Mutations in a nanobody against a ClbS/DfsB family protein

The target was a ClbS/DfsB family four-helix bundle protein from Pseudomonadota: MAIPASKNELIEAINKNYALLAKKLAAVPAQKVFQPIMEGHAKGTTMSVAQLVSYLIGWGELVLSWHKKEAHGNEIVFPEVGFKWNELGKLAQKFYCDYQDINDYKVLLQRLENNKNEIIKLIEGLNDHDLYGTDWCEKYTRGRMIQLNTSSPYKNATGRLATLLKTIGT

The starting nanobody, numbered sequentially rather than by an antibody scheme, was: QLQLVESGGGLVQAGGSLRLSCTASGSAFWMGWFRQGPGKEREFVAYIDVEVSTTYYADSVKGRFTISRDNAKNTLYLQMNSLKSEDTAVYYCAAAREFQTEFDVWGKGTRVTVSS

Predicted starting complex, target first:
């Protein structure tokens, strides 16, 4: 997939990849969504479809949290306080647990959609210079960091779900 | 599928140098070196953010080891200088195929023995 290089391309990539993901999530049989039938993001673990959704919400909410901290003049610790970039398996496990009390798959999916919509609102309040004009996290631009933690994981999750659906005969 | 092939391991005297190579058959967001010494758990050595070339090192190797990458050859290097007996280990090349995942692709490893 081409890497977005403008505000409009970023919004388009997020919405396109979210729409494809949403189709796959809707196709998962209701009785399967809480079963641990997928490889997890940490080596040697499993996850459910619901945990995959929780993982995506976690990353998307982290993107929003980074921007809230910046807006308040607070220090941002990337990727998250208490986690280094070589500890992302542990962060995935945290995200699986953060939403474990949501036992209704439709409620969980609505939470993901709300997060995606809030990310679009964030981007709509920024211009091309804000998104791509300077380095923001190390040598990454803001727009690249948003894309890497939203539209890219949506695409990755879609691929994982396509494999699952093929395996279970749907 | 992404495959990683290490080379460059061997026997070297303490104080010497050795360069490890790892050729990748595809793209990754993160690449790194881990090692497992005799009777020890596997430990982090160094890793690199492939897109922006930011490098990270374990405290035990800072100033002695340098991780680098040749984009044209899709090859990761570990230059090991001032080697010590405690650097004796099997060294593994590793890669992360998604920006948000842990290292999930591993080479078979290459043996480094530092003699006194």
């Amino acid at each position: 997939m081409a890497i977005p290089a403008s505000k409009n391309e970023l919004i388009e990539a997020i919405n396109k990849n979210y729409a494809l993901l949403a189709k796959k999530l809707a196709a998962v049989p209701a009785q399967k969504v809480f079963q641990p039938i997928m490889e997890g993001h940490a080596k040697g673990t499993t996850m459910s479809v619901a945990q995959l959704v929780s993982y995506l919400i976690g990353w998307g909410e982290l993107v929003l949290s980074w921007h809230k901290k910046e807006a308040h003049g607070n220090e941002i610790v990337f990727p998250e306080v208490g986690f280094k970039w070589n500890e992302l398996g542990k962060l995935a496990q945290k995200f699986y647990c953060d939403y474990q009390d949501i036992n209704d798959y439709k409620v969980l999916l609505q939470r993901l959609e709300n997060n995606k919509n809030e990310i679009i609102k964030l981007i709509e309040g920024l211009n091309d210079h804000d998104l791509y004009g300077t380095d923001w996290c190390e040598k990454y631009t803001r727009g690249r960091m948003i894309q890497l933690n939203t539209s890219s994981p949506y695409k990755n999750a879609t691929g994982r779900l396509a494999t699952l659906l093929k395996t279970i005969g749907t | 599928q992404l495959q990683l092939v290490e080379s460059g391991g061997g026997l070297v005297q303490a104080g010497g140098s050795l360069r490890l190579s790892c050729t990748a058959s595809g793209s990754a967001f993160w690449m790194g070196w881990f090692r497992q010494g005799p009777g020890k758990e596997r430990e982090f050595v160094a890793y690199i953010d492939v897109e922006v070339s930011t490098t990270y090192y374990a405290d035990s190797v800072k100033g002695r080891f340098t991780i680098s990458r040749d984009n044209a050859k899709n090859t990761l290097y570990l230059q090991m200088n001032s080697l010590k007996s405690e650097d004796t280990a099997v060294y593994y090349c590793a890669a992360a195929r998604e920006f948000q995942t842990e290292f999930d692709v591993w080479g078979k490893g290459t043996r480094v023995t530092v003699s006194s």

All structures and binding changes here came from computational predictions, not measurements.

1. Phe99Leu + Phe103Leu was predicted to be strongly deleterious. In the starting binder, Phe99 lay against the target's Trp85, Tyr140, Met145, Leu148 and Asn149, and Phe103 against target Asn86. With two leucines, the nanobody could not be placed reliably. Lost aromatic surface was a plausible cause, though neither mutation was tested alone.

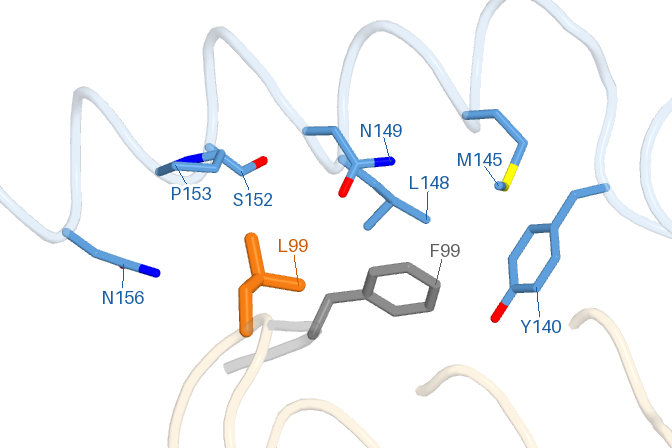
Phe99Leu, with the old side chain gray, the new one orange, and target residues including Tyr140, Met145 and Leu148 blue. Only one of the repeated predictions is pictured each time, with dashes for its possible hydrogen bonds; the text goes by what most predictions agree on, which may be fewer bonds.

2. The prediction for Gln100Tyr was deleterious. Glutamine had touched the target's Trp59 and Pro153 and hydrogen-bonded to its Tyr55, Asn149 and Leu148 backbone. Of those bonds, tyrosine kept only the one to Asn149. Binder Trp30 and Tyr47 also lost contact with target Trp85, suggesting that the bulky ring displaced its neighbours.

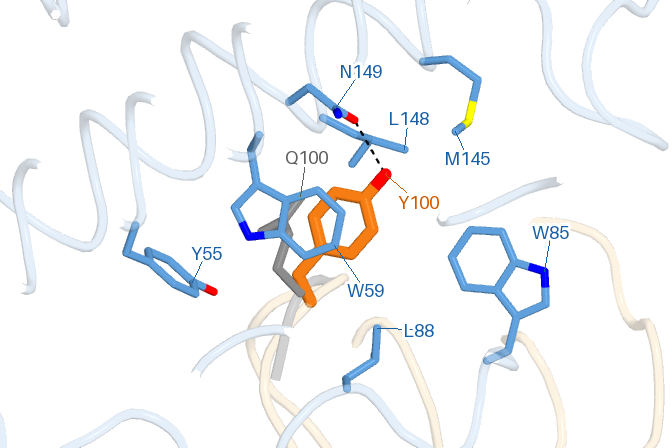
Gln100Tyr among target Tyr55, Trp59, Trp85 and Asn149.

3. Glu102Asp was predicted to be beneficial and became the current lead. Glutamate had lain along the target's Ala42, Lys43 and Gly89, bonding to the Lys43 backbone. Aspartate bonded to the Gly89 backbone instead, while binder Trp106 met target Lys43. With charge unchanged, the shorter side chain probably fitted better.

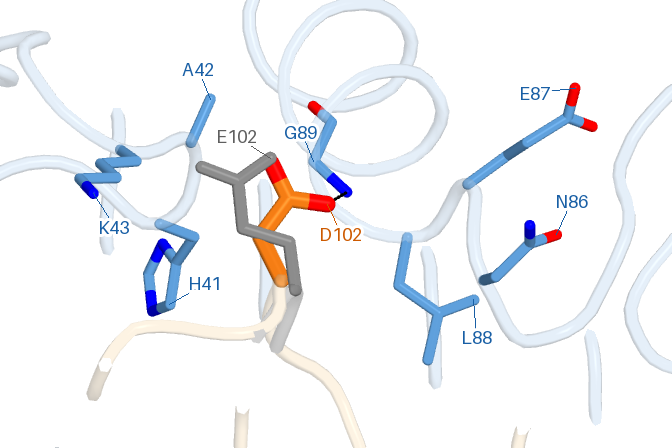
Glu102Asp beside target Ala42, Lys43 and Gly89.

4. Phe29Trp + Phe99Asp came out as strongly deleterious in the prediction. Both phenylalanines had touched target Leu148, and no dependable binding mode remained. Burying a carboxylate in the largely hydrophobic surroundings of position 99 would be costly, although the larger ring at 29 may have contributed.

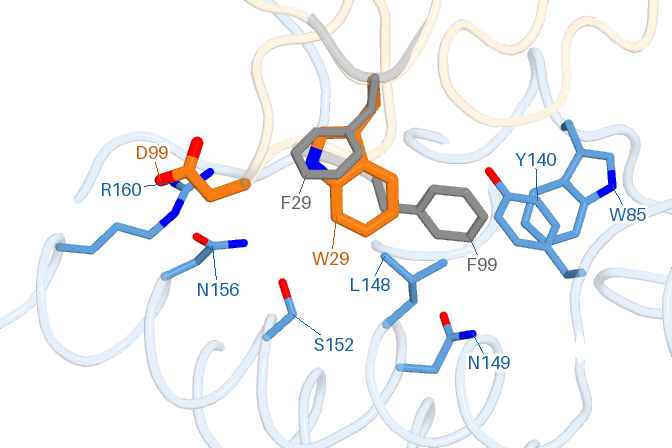
Phe29Trp + Phe99Asp overlaid on the earlier design's pose, near target Trp85, Tyr140 and Leu148.

5. Asp102Thr was predicted to be deleterious. Threonine touched target Ala42 but gave up the packing and hydrogen bond at target Gly89. Its branched side chain may have been poorly shaped for reaching the target's backbone.

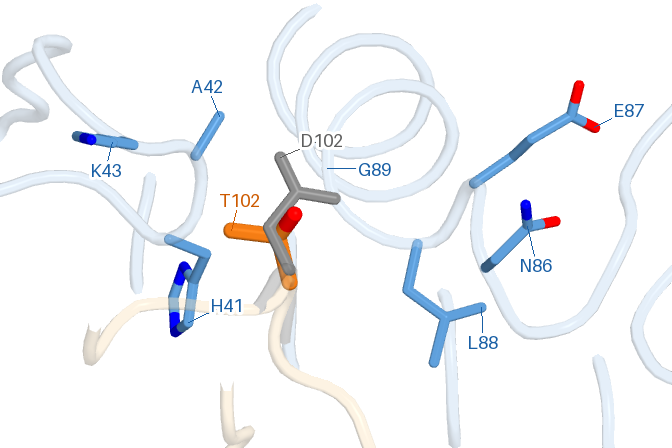
Asp102Thr near target Ala42, Lys43 and Gly89.

6. A beneficial prediction made Tyr47Ile + Thr101Phe part of the current lead. Ile47 kept contact with the target's Trp85 and Asn86, without tyrosine's hydrogen bond. Phe101 reached target Asn156, whereas threonine had hardly engaged anything. Binder Tyr56 gained a hydrogen bond to target Trp85 and binder Phe44 met target Asn86, but binder Glu98 lost its salt bridge to target Arg160. Neither mutation could be credited separately.

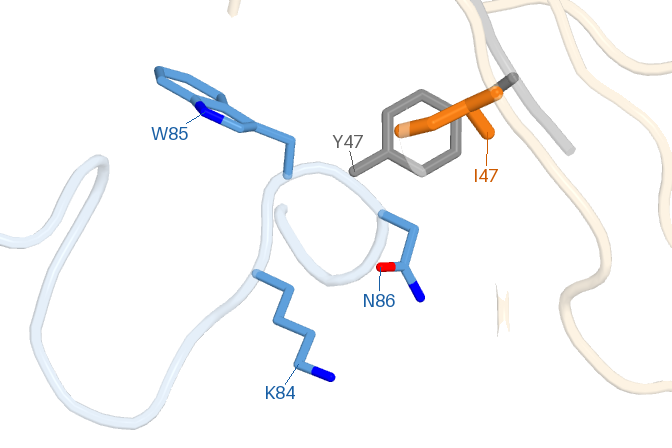
Tyr47Ile beside target Lys84, Trp85 and Asn86.

7. Ile47Tyr + Gln100Pro was predicted to be highly deleterious, leaving no convincing complex. Proline could not supply glutamine's side-chain hydrogen bonds to the target's Tyr55 and Asn149. Since earlier leads had accommodated Tyr47, proline was the likelier cause.

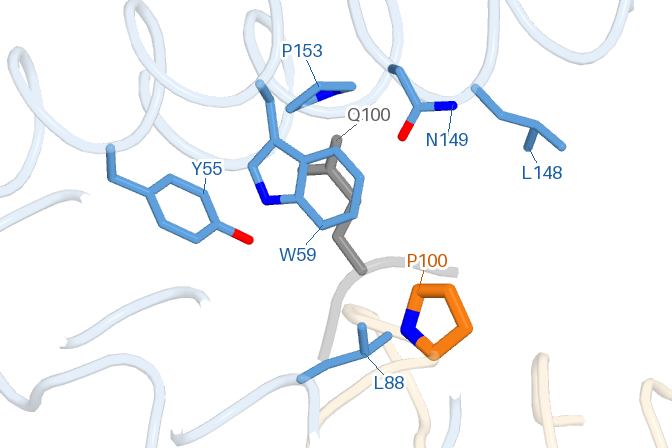
Gln100Pro superimposed on the earlier design's pose, near target Tyr55, Trp59 and Asn149.

8. Gln100Asn alone was also predicted to be strongly deleterious. The amide that had bonded to target Tyr55 and Asn149 now sat on a side chain one carbon shorter, and the binding mode became uncertain. In this lead, it perhaps could not reach its partners.

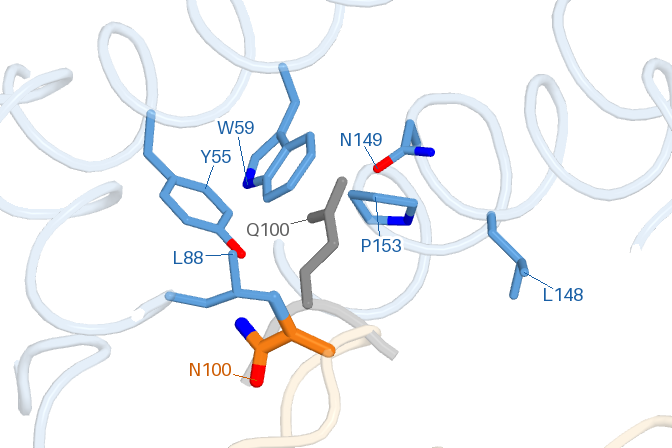
Gln100Asn among target Tyr55, Trp59 and Asn149.

9. For Trp30Leu + Gln100Pro, the predicted effect was severely deleterious. The pair removed both a ring resting on target Trp85 and the amide at binder position 100. With no trustworthy arrangement to inspect, their contributions could not be separated.

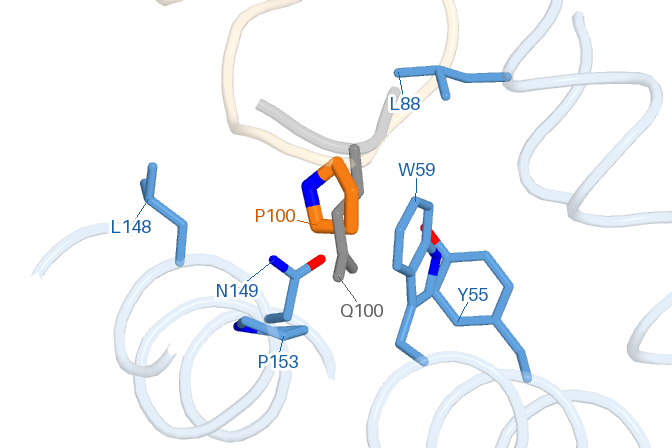
Gln100Pro near target Tyr55, Trp59 and Pro153.

10. Gln100Pro + Phe101Ser was predicted to be deleterious. Proline lay against the target's Trp59 and Pro153 and bonded through its backbone to target Tyr55, but the bond to Asn149 was gone. Ser101 hydrogen-bonded to the backbone of target His41, and binder Glu98 regained its salt bridge. The setback was milder than in the other proline rounds, hinting that a small neighbour helped the loop settle.

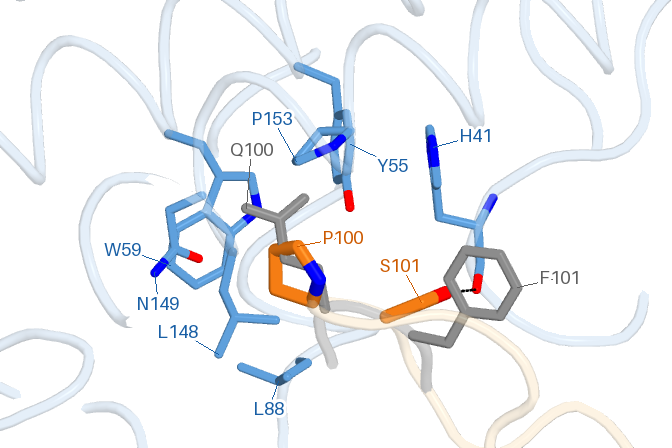
Gln100Pro + Phe101Ser with target His41, Tyr55, Trp59 and Pro153.

11. Phe99Leu + Gln100Val drew a strongly deleterious prediction, with no reliable placement on the target. Both replacements were hydrophobic, but that apparently could not substitute for a broad ring followed by a hydrogen-bonding amide.

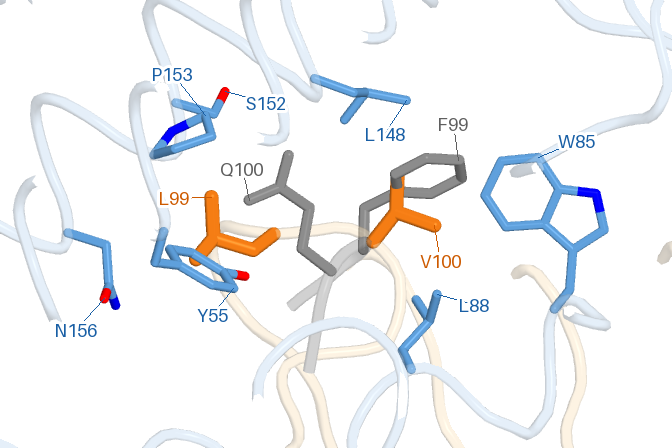
Phe99Leu + Gln100Val near target Tyr55, Trp85 and Leu148.

12. Gln100Asn + Phe101Ser was predicted to be beneficial, and both mutations were carried forward. Asn100 hydrogen-bonded to the target's Tyr55, Asn149 and Leu148 backbone, while its own backbone bonded to Tyr55 and Trp59. Ser101 rested on target His41, binder Asp102 made a backbone-to-backbone bond with that histidine, and binder Glu98 again paired with target Arg160. Only Ser101 distinguished this variant from round 8, so asparagine's value depended on its neighbour, perhaps because serine let the loop sit closer.

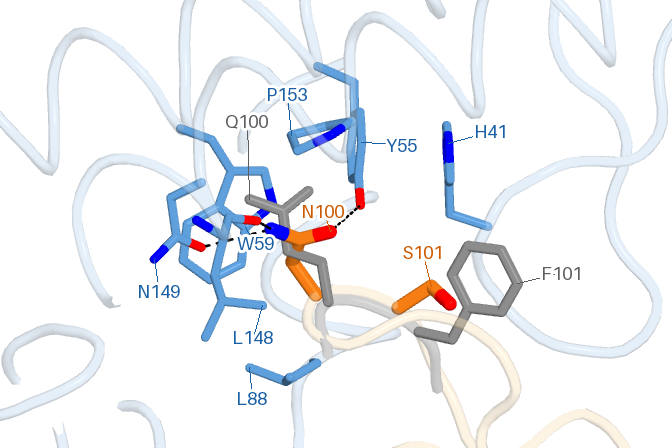
Gln100Asn + Phe101Ser among target His41, Tyr55, Trp59 and Asn149.

13. Ile47Leu + Asp102Asn was predicted to be neutral, and the current lead stayed. Leucine preserved the contacts with target Trp85 and Asn86. Asn102 kept those with target His41, Ala42 and Gly89, though not the bond to Lys43, and binder Tyr56 lost its hydrogen bond. A negative charge at 102 thus appeared dispensable.

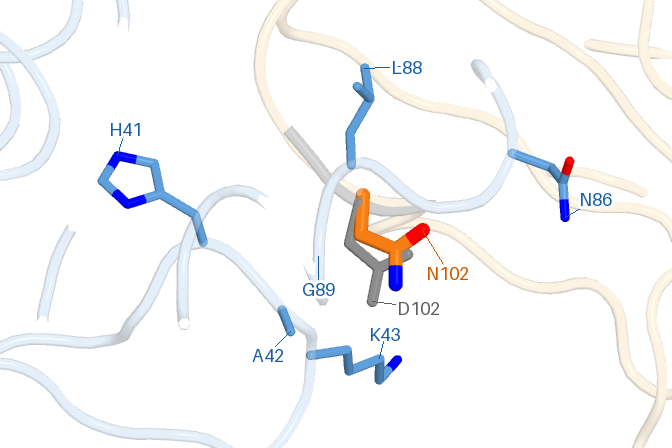
Asp102Asn beside target His41, Ala42, Lys43 and Gly89.

14. Phe99Tyr had a deleterious predicted effect. Tyrosine hydrogen-bonded to target Asn149 but no longer touched Tyr140 or Met145. Binder Asn100 lost its own bond to Asn149, and binder Asp49 and Glu98 lost polar links to target Tyr140 and Arg160. The added hydroxyl may have competed for a partner that was already satisfied.

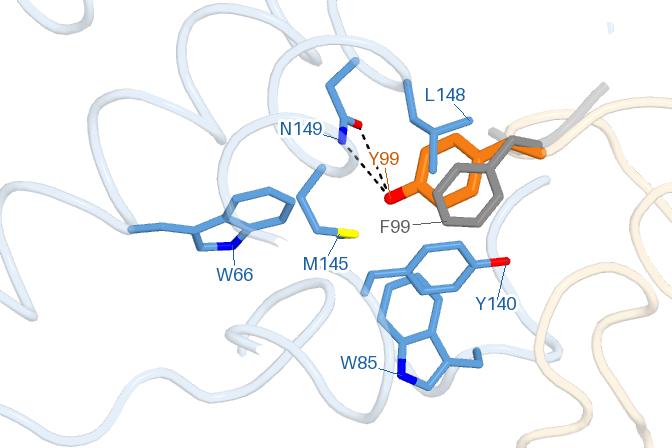
Phe99Tyr among target Trp85, Tyr140, Met145 and Asn149.

15. Tyr56Phe was predicted to be strongly deleterious. The ring still met target Trp85 but could no longer hydrogen-bond to it. Binder Asp49 and Glu51 also lost packing against target Tyr140, and binder Glu98 lost its salt bridge. The missing hydrogen bond alone did not explain so large a drop, since it had also vanished in the neutral round 13.

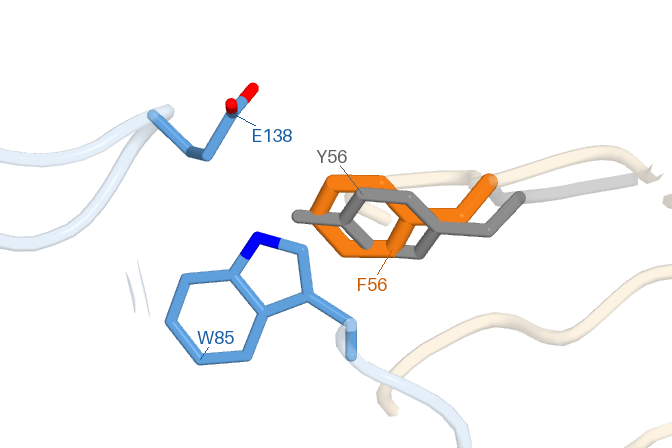
Tyr56Phe beside target Trp85 and Glu138.

16. The prediction for Thr54Asp + Phe103Arg was also strongly deleterious. Asp54 formed a salt bridge with target Lys139, and Arg103 with target Glu39. However, the arginine approached the like-charged target Arg160, and binder Tyr56 and Asp102 lost bonds to target Trp85 and Lys43. Repulsion and disturbed contacts may have outweighed the new ion pairs.

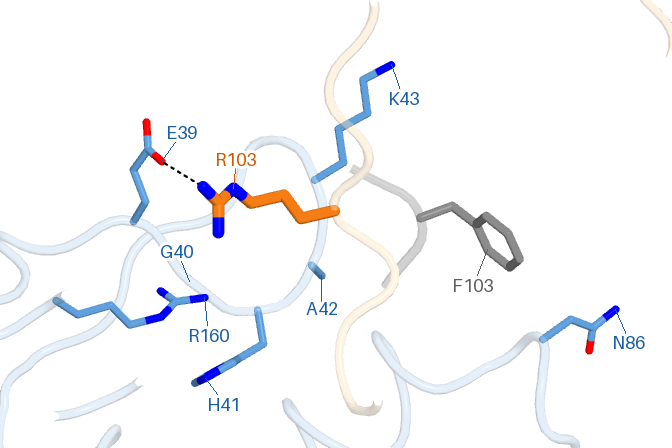
Phe103Arg near target Glu39, Lys43 and Arg160.

17. Trp30Val was predicted to be deleterious. Tryptophan had leaned on target Trp85, whereas valine made no lasting contact, probably because it was too short to span the gap.

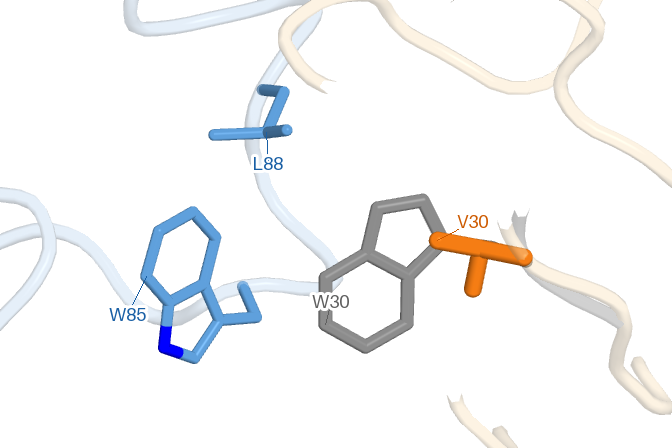
Trp30Val near target Trp85 and Leu88.

The best design was the lead from round 12, carrying Tyr47Ile + Gln100Asn + Thr101Ser + Glu102Asp. It had a confidently modelled interface and ranked far above the start in predicted binding: QLQLVESGGGLVQAGGSLRLSCTASGSAFWMGWFRQGPGKEREFVAIIDVEVSTTYYADSVKGRFTISRDNAKNTLYLQMNSLKSEDTAVYYCAAAREFNSDFDVWGKGTRVTVSS

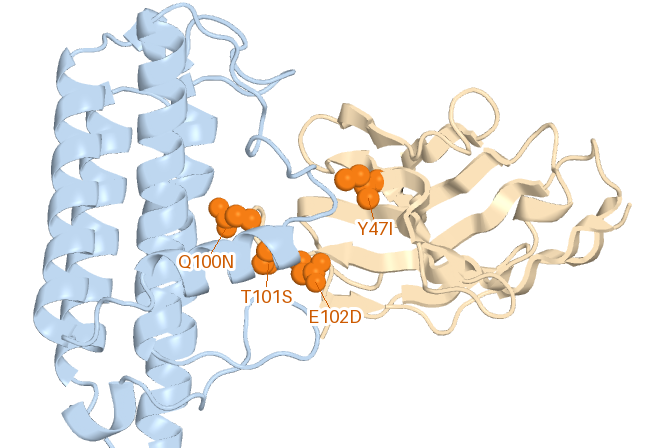
The final complex, with the target pale blue, the binder pale orange, and side chains differing from the start as orange spheres.

Against this target, the predictions favored an interface centred on binder positions 99 to 102. Position 99 did best as phenylalanine, filling the largely hydrophobic patch around target Trp85, Tyr140, Met145 and Leu148. Position 100 called for an amide able to reach target Tyr55 and Asn149, with asparagine favored beside the small Ser101 but not beside Phe101. Position 102 suited a short polar side chain, aspartate or probably asparagine.

Around that loop, the predictions favored surrounding target Trp85 with binder Trp30, Tyr56 with its hydroxyl, and isoleucine or leucine at 47. The best design also held salt bridges from binder Glu51 and Glu98 to target Arg144 and Arg160, though neither was tested directly. The predictions disfavored variants with a smaller or more polar residue at 99, tyrosine, valine or proline at 100, a small side chain at 30, or the paired new charges at 54 and 103.